Reading a Designed Interface: A Minibinder on a Bacterial Transposase

The target is a bacterial transposase, shown here as a sequence that may be only one domain of the full protein. The binder is an 85-residue minibinder. Both chains are numbered from their first residue.

Target sequence: MIDVYKPEIAELLVLVEKAYPKSLHTSTDFDEFSLHLKREMNESVSTSTLKRLWGYVGDTHLPRMQTLDVLARYIGHAGFKQFCAWLKTSTAYNSSFFSAHQISAKELEPGAEVEIGWSPNRYLRLRYQGNDLFEVEEARQSKLLEGDRFEAVSFLMGQPLFLPYVLRGGTRLSPFIAGRNGGLTLLNSLKHGR

Starting binder: SKELTEKIAKGTKSIQRLLVHQPKEVKKKVNKVAEPEDEDPDTLSTIEFVEYLIAIAEILLDNNDNDEYRELKKFLEKLLKELKQ

Modelled complex:
Amino acid sequence: MIDVYKPEIAELLVLVEKAYPKSLHTSTDFDEFSLHLKREMNESVSTSTLKRLWGYVGDTHLPRMQTLDVLARYIGHAGFKQFCAWLKTSTAYNSSFFSAHQISAKELEPGAEVEIGWSPNRYLRLRYQGNDLFEVEEARQSKLLEGDRFEAVSFLMGQPLFLPYVLRGGTRLSPFIAGRNGGLTLLNSLKHGR
Amino acid sequence: SKELTEKIAKGTKSIQRLLVHQPKEVKKKVNKVAEPEDEDPDTLSTIEFVEYLIAIAEILLDNNDNDEYRELKKFLEKLLKELKQ
């Protein structure tokens, strides 16, 4: 079953490496990454599991779905199955095209929804209001909350999102940058707002 | 300073528009500049934010020296000066 997902696992690992700000080569590196996952997501993934997954230790074990789900969530996806489905429908499946995937606000109709994700475990579902204005409809592990609004003219896969302010209940909040390590790792246009 | 916030938003939108069509190598440089120096990456001061916009404008100008990028950098530098007053 996991063997069916081998290309998708490889792509997941590439995106995790791009989104993680430190090296993933030594036993110490994987110790730090394991601690990072515990700290940021309250998930226990052992160093030996990570070393086997990245191929630094003999691979006699298939990856557990739970481990793949943790890594997919780390880069803003709901889980490994959703990540695989996203790959099949996205030009991002060919990793050399990440910088070409984009959504421009001027091409959206009011009421259209966009979802974005970035590390660690950050996710927003946005509803376009017109006039470059987006409202957060759903937020997961983000400092941005449901009802927050911001202006943006474009979203670029693999690029950071620069927000000069966020509106919360009529109050302007400090500047925000999403995806400072590796940029957005989920970018998707949704059909019917759900 | 609502006027100042609006000017910063205008500069941000200009950067966002210009990045859409930039070559992969320019986008890589932008990613590198955006990387944080510390543990808490998502929020930052307004001064820090404008400094990052200026750094991006410098990358654009270094890649393709034109008047639009130069004027954008000057605009952002004026905003930074106003913020530090």

The starting binder meets the target with three helices and a short strand. On helix 1, K13 forms salt bridges with target D132 and E151, while Q16 hydrogen-bonds to the target's backbone. On helix 3, F49 lies against an apolar patch formed by target F162, L163, P164, P175 and I177. Between helices 2 and 3, a loop and strand run along target I177 and R180, and D42 pairs with target R122. Every structure here is a model, and every verdict on whether a mutation helps, hurts or leaves binding unchanged is a calculation, not a laboratory measurement. Each variant is compared with the reference, the best design so far.

The first variant is K13E/Q16M/D42N/I56L. In the reference, K13 and D42 make the salt bridges just described, the Q16 side chain bonds to the backbone of target V153 and F162, and I56 packs on target F162. The variant is predicted to be strongly deleterious, so the reference stays. E13 now sits near target D132, M16 packs on target F162 without the hydrogen bonds, and N42 keeps its backbone pairing with target I177 but has no salt bridge. L56 still packs on target F162. Placing like charges together at position 13 is a probable contributor, though four mutations share the result.

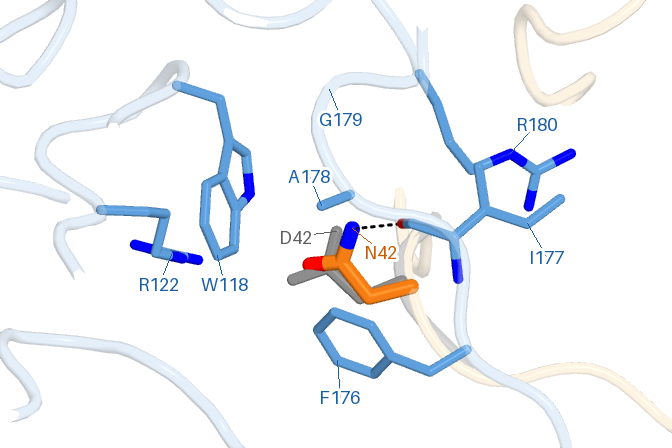
Close-up of D42N with target residues W118, R122, F176, I177 and R180; the old side chain is gray, the new one orange and the target blue. Throughout, dashed lines are the polar contacts of just the one model drawn; the text counts only contacts that most of the models share.

Next comes K13Y/R17M/K27E/F49V. R17 packs on target V153, K27 packs on target Q159 and also bonds to it through its backbone, and F49 covers the apolar patch. The calculation strongly disfavors this variant, and the reference is kept. Y13 hydrogen-bonds to target E151 and gains packing on target P164, and M17 still packs on target V153. E27, however, only grazes target Q159, and V49 has no lasting contact. Valine is much smaller than phenylalanine, which may leave the patch uncovered; the loss of charge at position 13 is not separated from this.

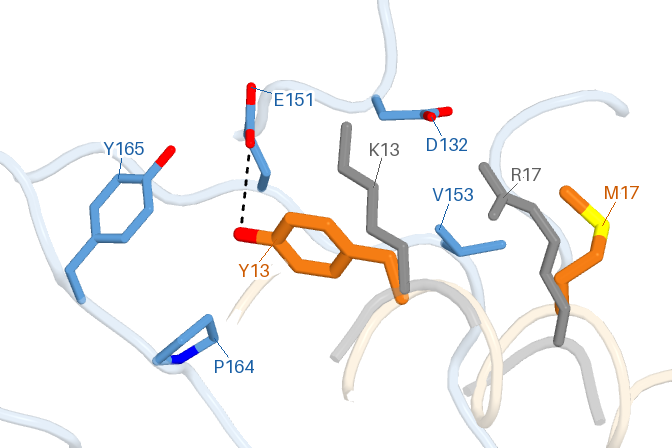
Close-up of K13Y and R17M with target residues D132, E151, V153 and P164.

The third variant, K13V/Q16E/K27A/P36F, returns to three of these helix positions and adds P36, a loop residue packed on target R180. It is predicted to diminish binding severely, and the reference does not change. The model finds no reliable placement for this binder on the target, so new contacts cannot be read from it. One plausible factor is that V13 cannot pair with the acidic target residues D132 and E151.

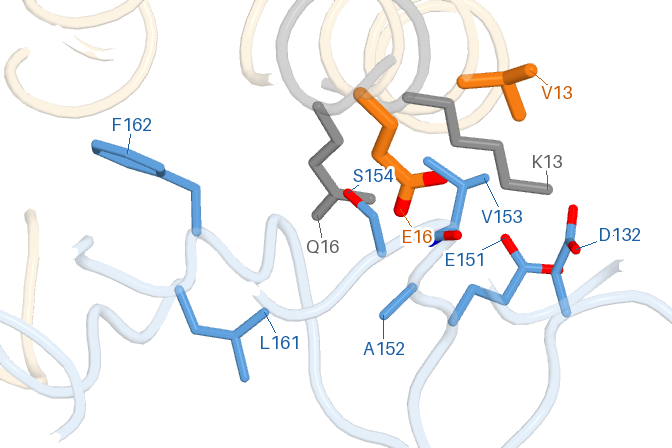
Close-up of K13V and Q16E, with the variant laid onto the earlier design's pose, near target D132, E151, V153 and F162.

Now consider D42T/T43D/I56A. D42 holds its salt bridge with target R122, T43 lightly touches target K143, P175 and F176, and I56 packs on target F162. The variant is predicted to be deleterious, so it is set aside. D43 gains a salt bridge with target K143, but T42 and A56 make no steady contact, and nearby L44 loses its backbone pairing with target P175. One new charge pair probably does not repay those combined losses.

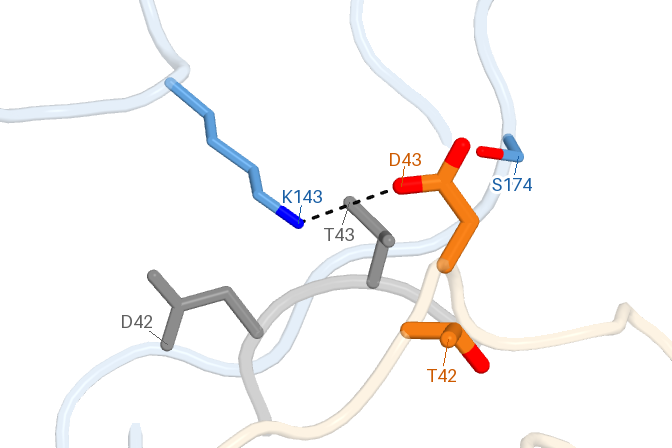
Close-up of D42T and T43D, with the old binder laid onto the new pose, near target K143 and S174.

The variant N31A/T43V/F49I tests a polar residue, a strand residue and the large aromatic. N31 on helix 2 hydrogen-bonds to target Q159 and to the backbone of target G158. The prediction is neutral, and the reference carries on. A31 and V43 make only light contacts, while I49 still packs on target F162, P164 and P175. Isoleucine is probably large and apolar enough to keep much of the packing at position 49.

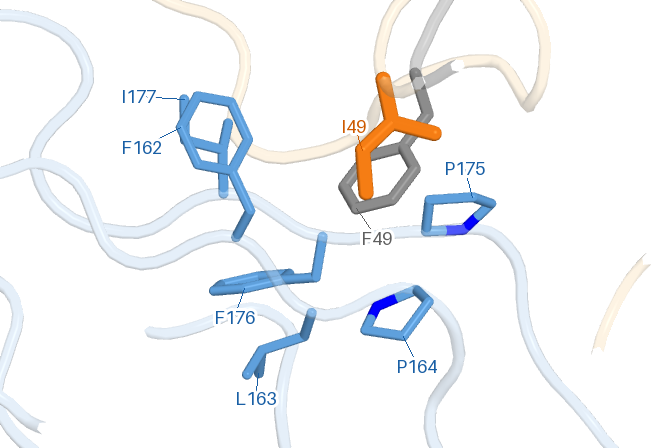
Close-up of F49I with target residues F162, L163, P164, P175 and I177.

In I8L/D40Q/F49N/Y52H, I8 starts with a light touch on target P164, D40 forms a salt bridge with target K143, and Y52 packs on and hydrogen-bonds to target R180. The calculation sees essentially no change, and the reference remains. L8 behaves like I8, Q40 merely brushes target R180, and N49 keeps only target P175. H52 and the unchanged L53 now pack on target F162, which may offset some of the lost apolar contact.

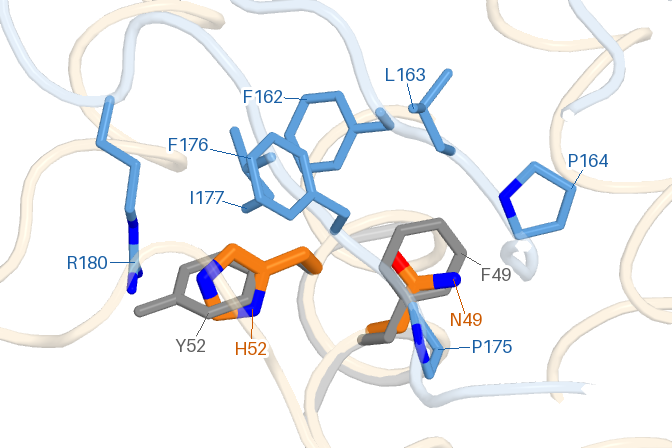
Close-up of F49N and Y52H with target residues F162, P164, P175, I177 and R180.

D40G stands alone, which makes its result easy to assign. It removes the loop side chain that forms the salt bridge with target K143. The mutation is predicted to be beneficial, and the variant becomes the new reference. G40 has no steady contact with the target, so the contacts do not explain the gain. The lesson is that a salt bridge visible in a model is not necessarily worth keeping.

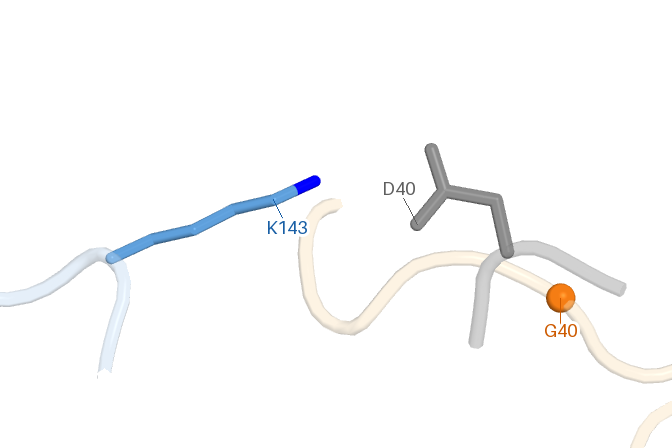
Close-up of D40G with target residue K143.

From this reference, K13P/P41I/T46D is built. K13 still pairs with target D132 and E151, P41 bonds through its backbone to target R180, and T46, at the start of helix 3, lightly touches target P175. The variant is predicted to be strongly deleterious and is not carried forward. I41 keeps the backbone bond, and D46 even gains a salt bridge with target R172. P13 only grazes target V153. Proline within a helix tends to disturb it, and here it also removes the lysine's charge, a likely though unisolated cause.

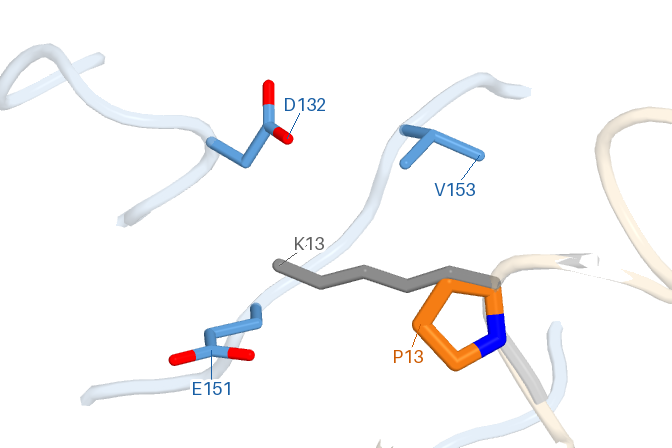
Close-up of K13P with target residues D132, E151 and V153.

The next variant is P41E/D42S/L53I. It changes two neighboring strand residues, P41 with its backbone bond and D42 with its salt bridge to target R122, plus L53, which has no steady contact. It is favored by the calculation and becomes the reference. E41 forms a salt bridge with target R122 and hydrogen-bonds to target W118, S142 and the backbone of K143. S42 keeps the backbone pairing with target I177 and bonds to target R180, while I53 grazes target F162. The negative charge facing target R122 has in effect moved one residue along, probably with richer polar contacts.

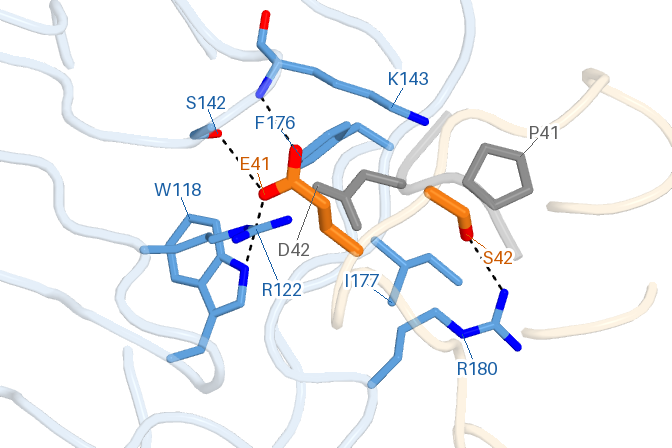
Close-up of P41E and D42S, with the old binder laid onto the new pose, near target W118, R122, S142, K143 and R180.

K13E/K28Q/E41D follows. K28 lightly touches target Q159, and E41 holds the network just described. The variant is predicted to be deleterious, leaving the reference in place. E13 again lies near the like-charged target D132, Q28 has no steady contact, and D41 only brushes target K143 and R180. Aspartate has the same charge as glutamate but a shorter side chain, which may be why the network is lost; the share owed to K13E remains unknown.

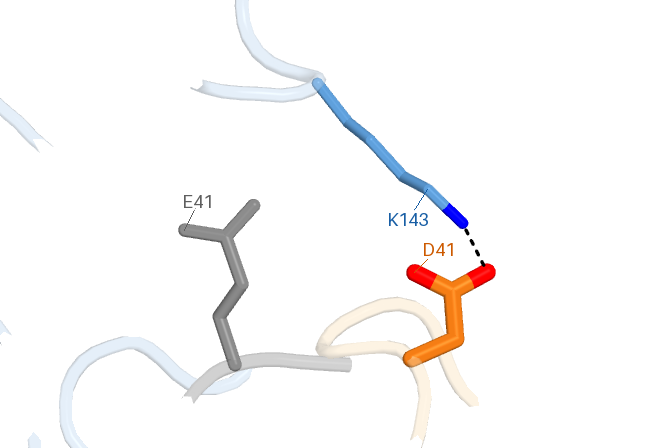
Close-up of E41D, with the old binder laid onto the new pose, near target K143.

With Q16I/L19H/F49L, attention returns to helix 1 and the apolar patch. Q16 bonds to the target's backbone at V153 and F162, L19 packs on target F162, and F49 covers the patch. Binding is predicted to diminish, and the reference is retained. I16 packs on target V153, H19 hydrogen-bonds to target Q159, and L49 still packs on target F162, P164 and P175. An apolar side chain at 16 cannot replace glutamine's hydrogen bonds, a likely part of the cost.

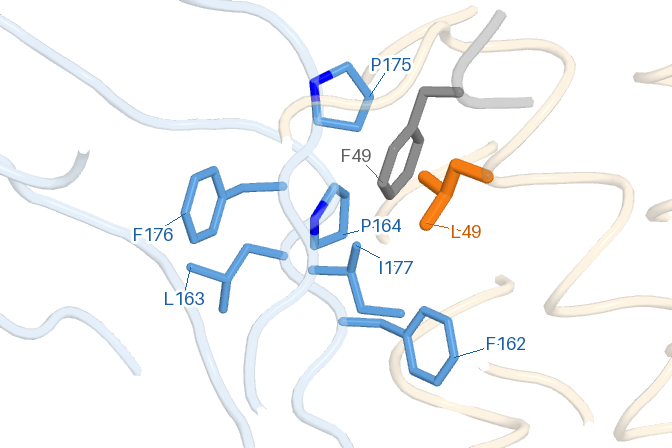
Close-up of F49L with target residues F162, L163, P164, P175 and I177.

The variant N31V/S42T/Y52F makes three modest changes. N31 bonds to the backbone of target G158 and packs on target G182, S42 bonds to target I177 and R180, and Y52 packs on target F162 and I177. The predicted effect is neutral, so nothing is carried forward. V31 keeps the packing on target G182, T42 keeps both bonds, and F52 keeps both apolar contacts. The replacements are similar enough in size to preserve most of the interface.

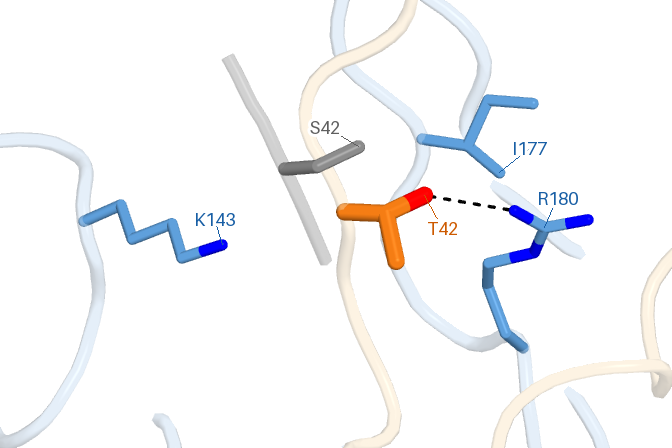
Close-up of S42T with target residues K143, I177 and R180.

V20P/N31V/E35A repeats N31V in new company. V20 on helix 1 lightly touches target Q102, S154 and L156, and E35 in the loop grazes target R180. This variant is predicted to be strongly deleterious, and the reference holds. The binder shifts on the target: P20 forms a backbone bond to target Q159, V31 loses steady contact, and A35 still grazes target R180. Since N31V also appears in a neutral variant, suspicion falls on proline disturbing helix 1, but V20P is never tested alone.

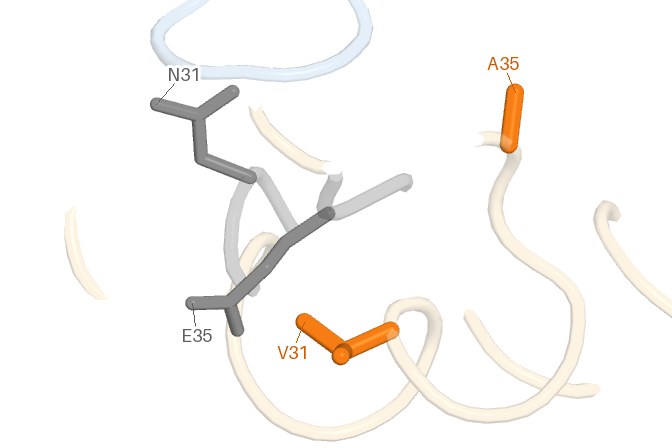
Close-up of N31V and E35A, with the old binder laid onto the new pose and no target residue close enough to be drawn.

K24E/P36S/T43S/T46P touches the edges of the interface. K24, P36, T43 and T46 all make only light contacts, with P36 near target R180 and T46 near target P175. The variant is predicted to boost binding and becomes the reference. S36 packs on target R180 and forms a backbone bond to target N181, and P46 packs on target P175. E24 has no steady contact, and S43 only grazes the target. The added contacts at 36 and 46 may contribute, but the gain belongs to the set.

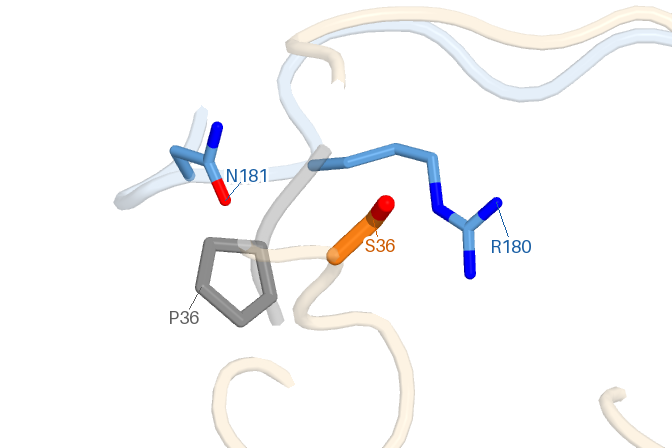
Close-up of P36S with target residues R180 and N181.

Finally, V20A/E35A/S36D/Y52I starts from a reference where V20 packs on target Q102, E35 grazes target R180 and N181, S36 holds its new contacts, and Y52 packs on target I177 and bonds to target R180. The prediction is neutral, and the reference stands. A20 and A35 make light contacts, D36 pairs with target R180 through the backbone, and I52 keeps the packing but not the hydrogen bond. Retained apolar packing at 52 may help explain the small effect.

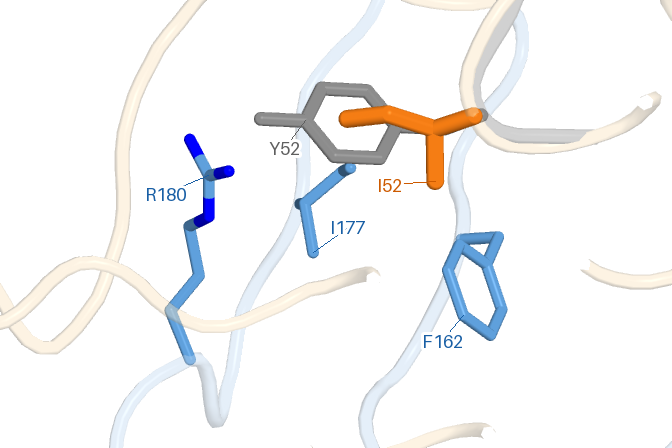
Close-up of Y52I with target residues F162, I177 and R180.

The overall best is therefore the variant that introduced K24E/P36S/T43S/T46P, which also carries D40G and P41E/D42S/L53I. Compared directly with the starting design, it is predicted to be a large improvement.

Final binder: SKELTEKIAKGTKSIQRLLVHQPEEVKKKVNKVAESEDEGESSLSPIEFVEYIIAIAEILLDNNDNDEYRELKKFLEKLLKELKQ

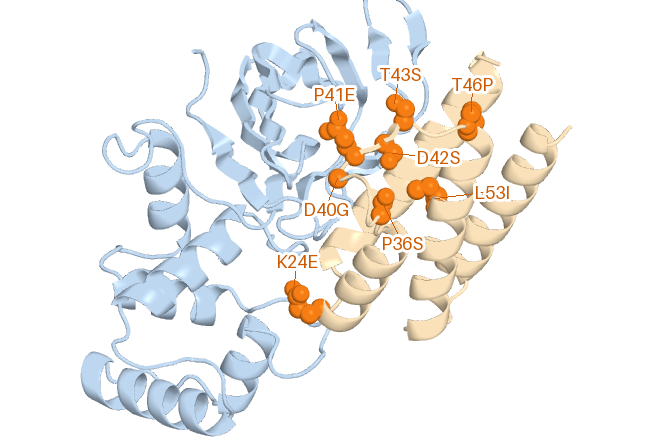
The whole final complex, with the target pale blue, the binder pale orange and the side chains that differ from the start shown as orange spheres.

What does this target want from a binder? The predictions favor a lysine at 13, facing target D132 and E151: every variant that replaces it is disfavored, though always alongside other mutations. They favor glutamine at 16, whose side chain bonds to the target's backbone; methionine, glutamate and isoleucine all appear in disfavored sets. Near target R122, the better arrangement is glutamate at 41 beside a small polar residue at 42, where serine and threonine both serve. Shortening the glutamate to aspartate looks risky.

The patch around target F162 and P175 suits apolar side chains at 49, 53 and 56. Phenylalanine at 49 has the broadest contact, yet isoleucine and even asparagine occur in neutral sets, so it is not an absolute need. Positions 31 and 52 tolerate several replacements. Glycine at 40 is the one gain tied to a single mutation, while serine at 36 and proline at 46 come with a favored set. The predictions advise against acidic residues at 13 and prolines at 13 or 20 within helix 1, and against trading established contacts for one new salt bridge.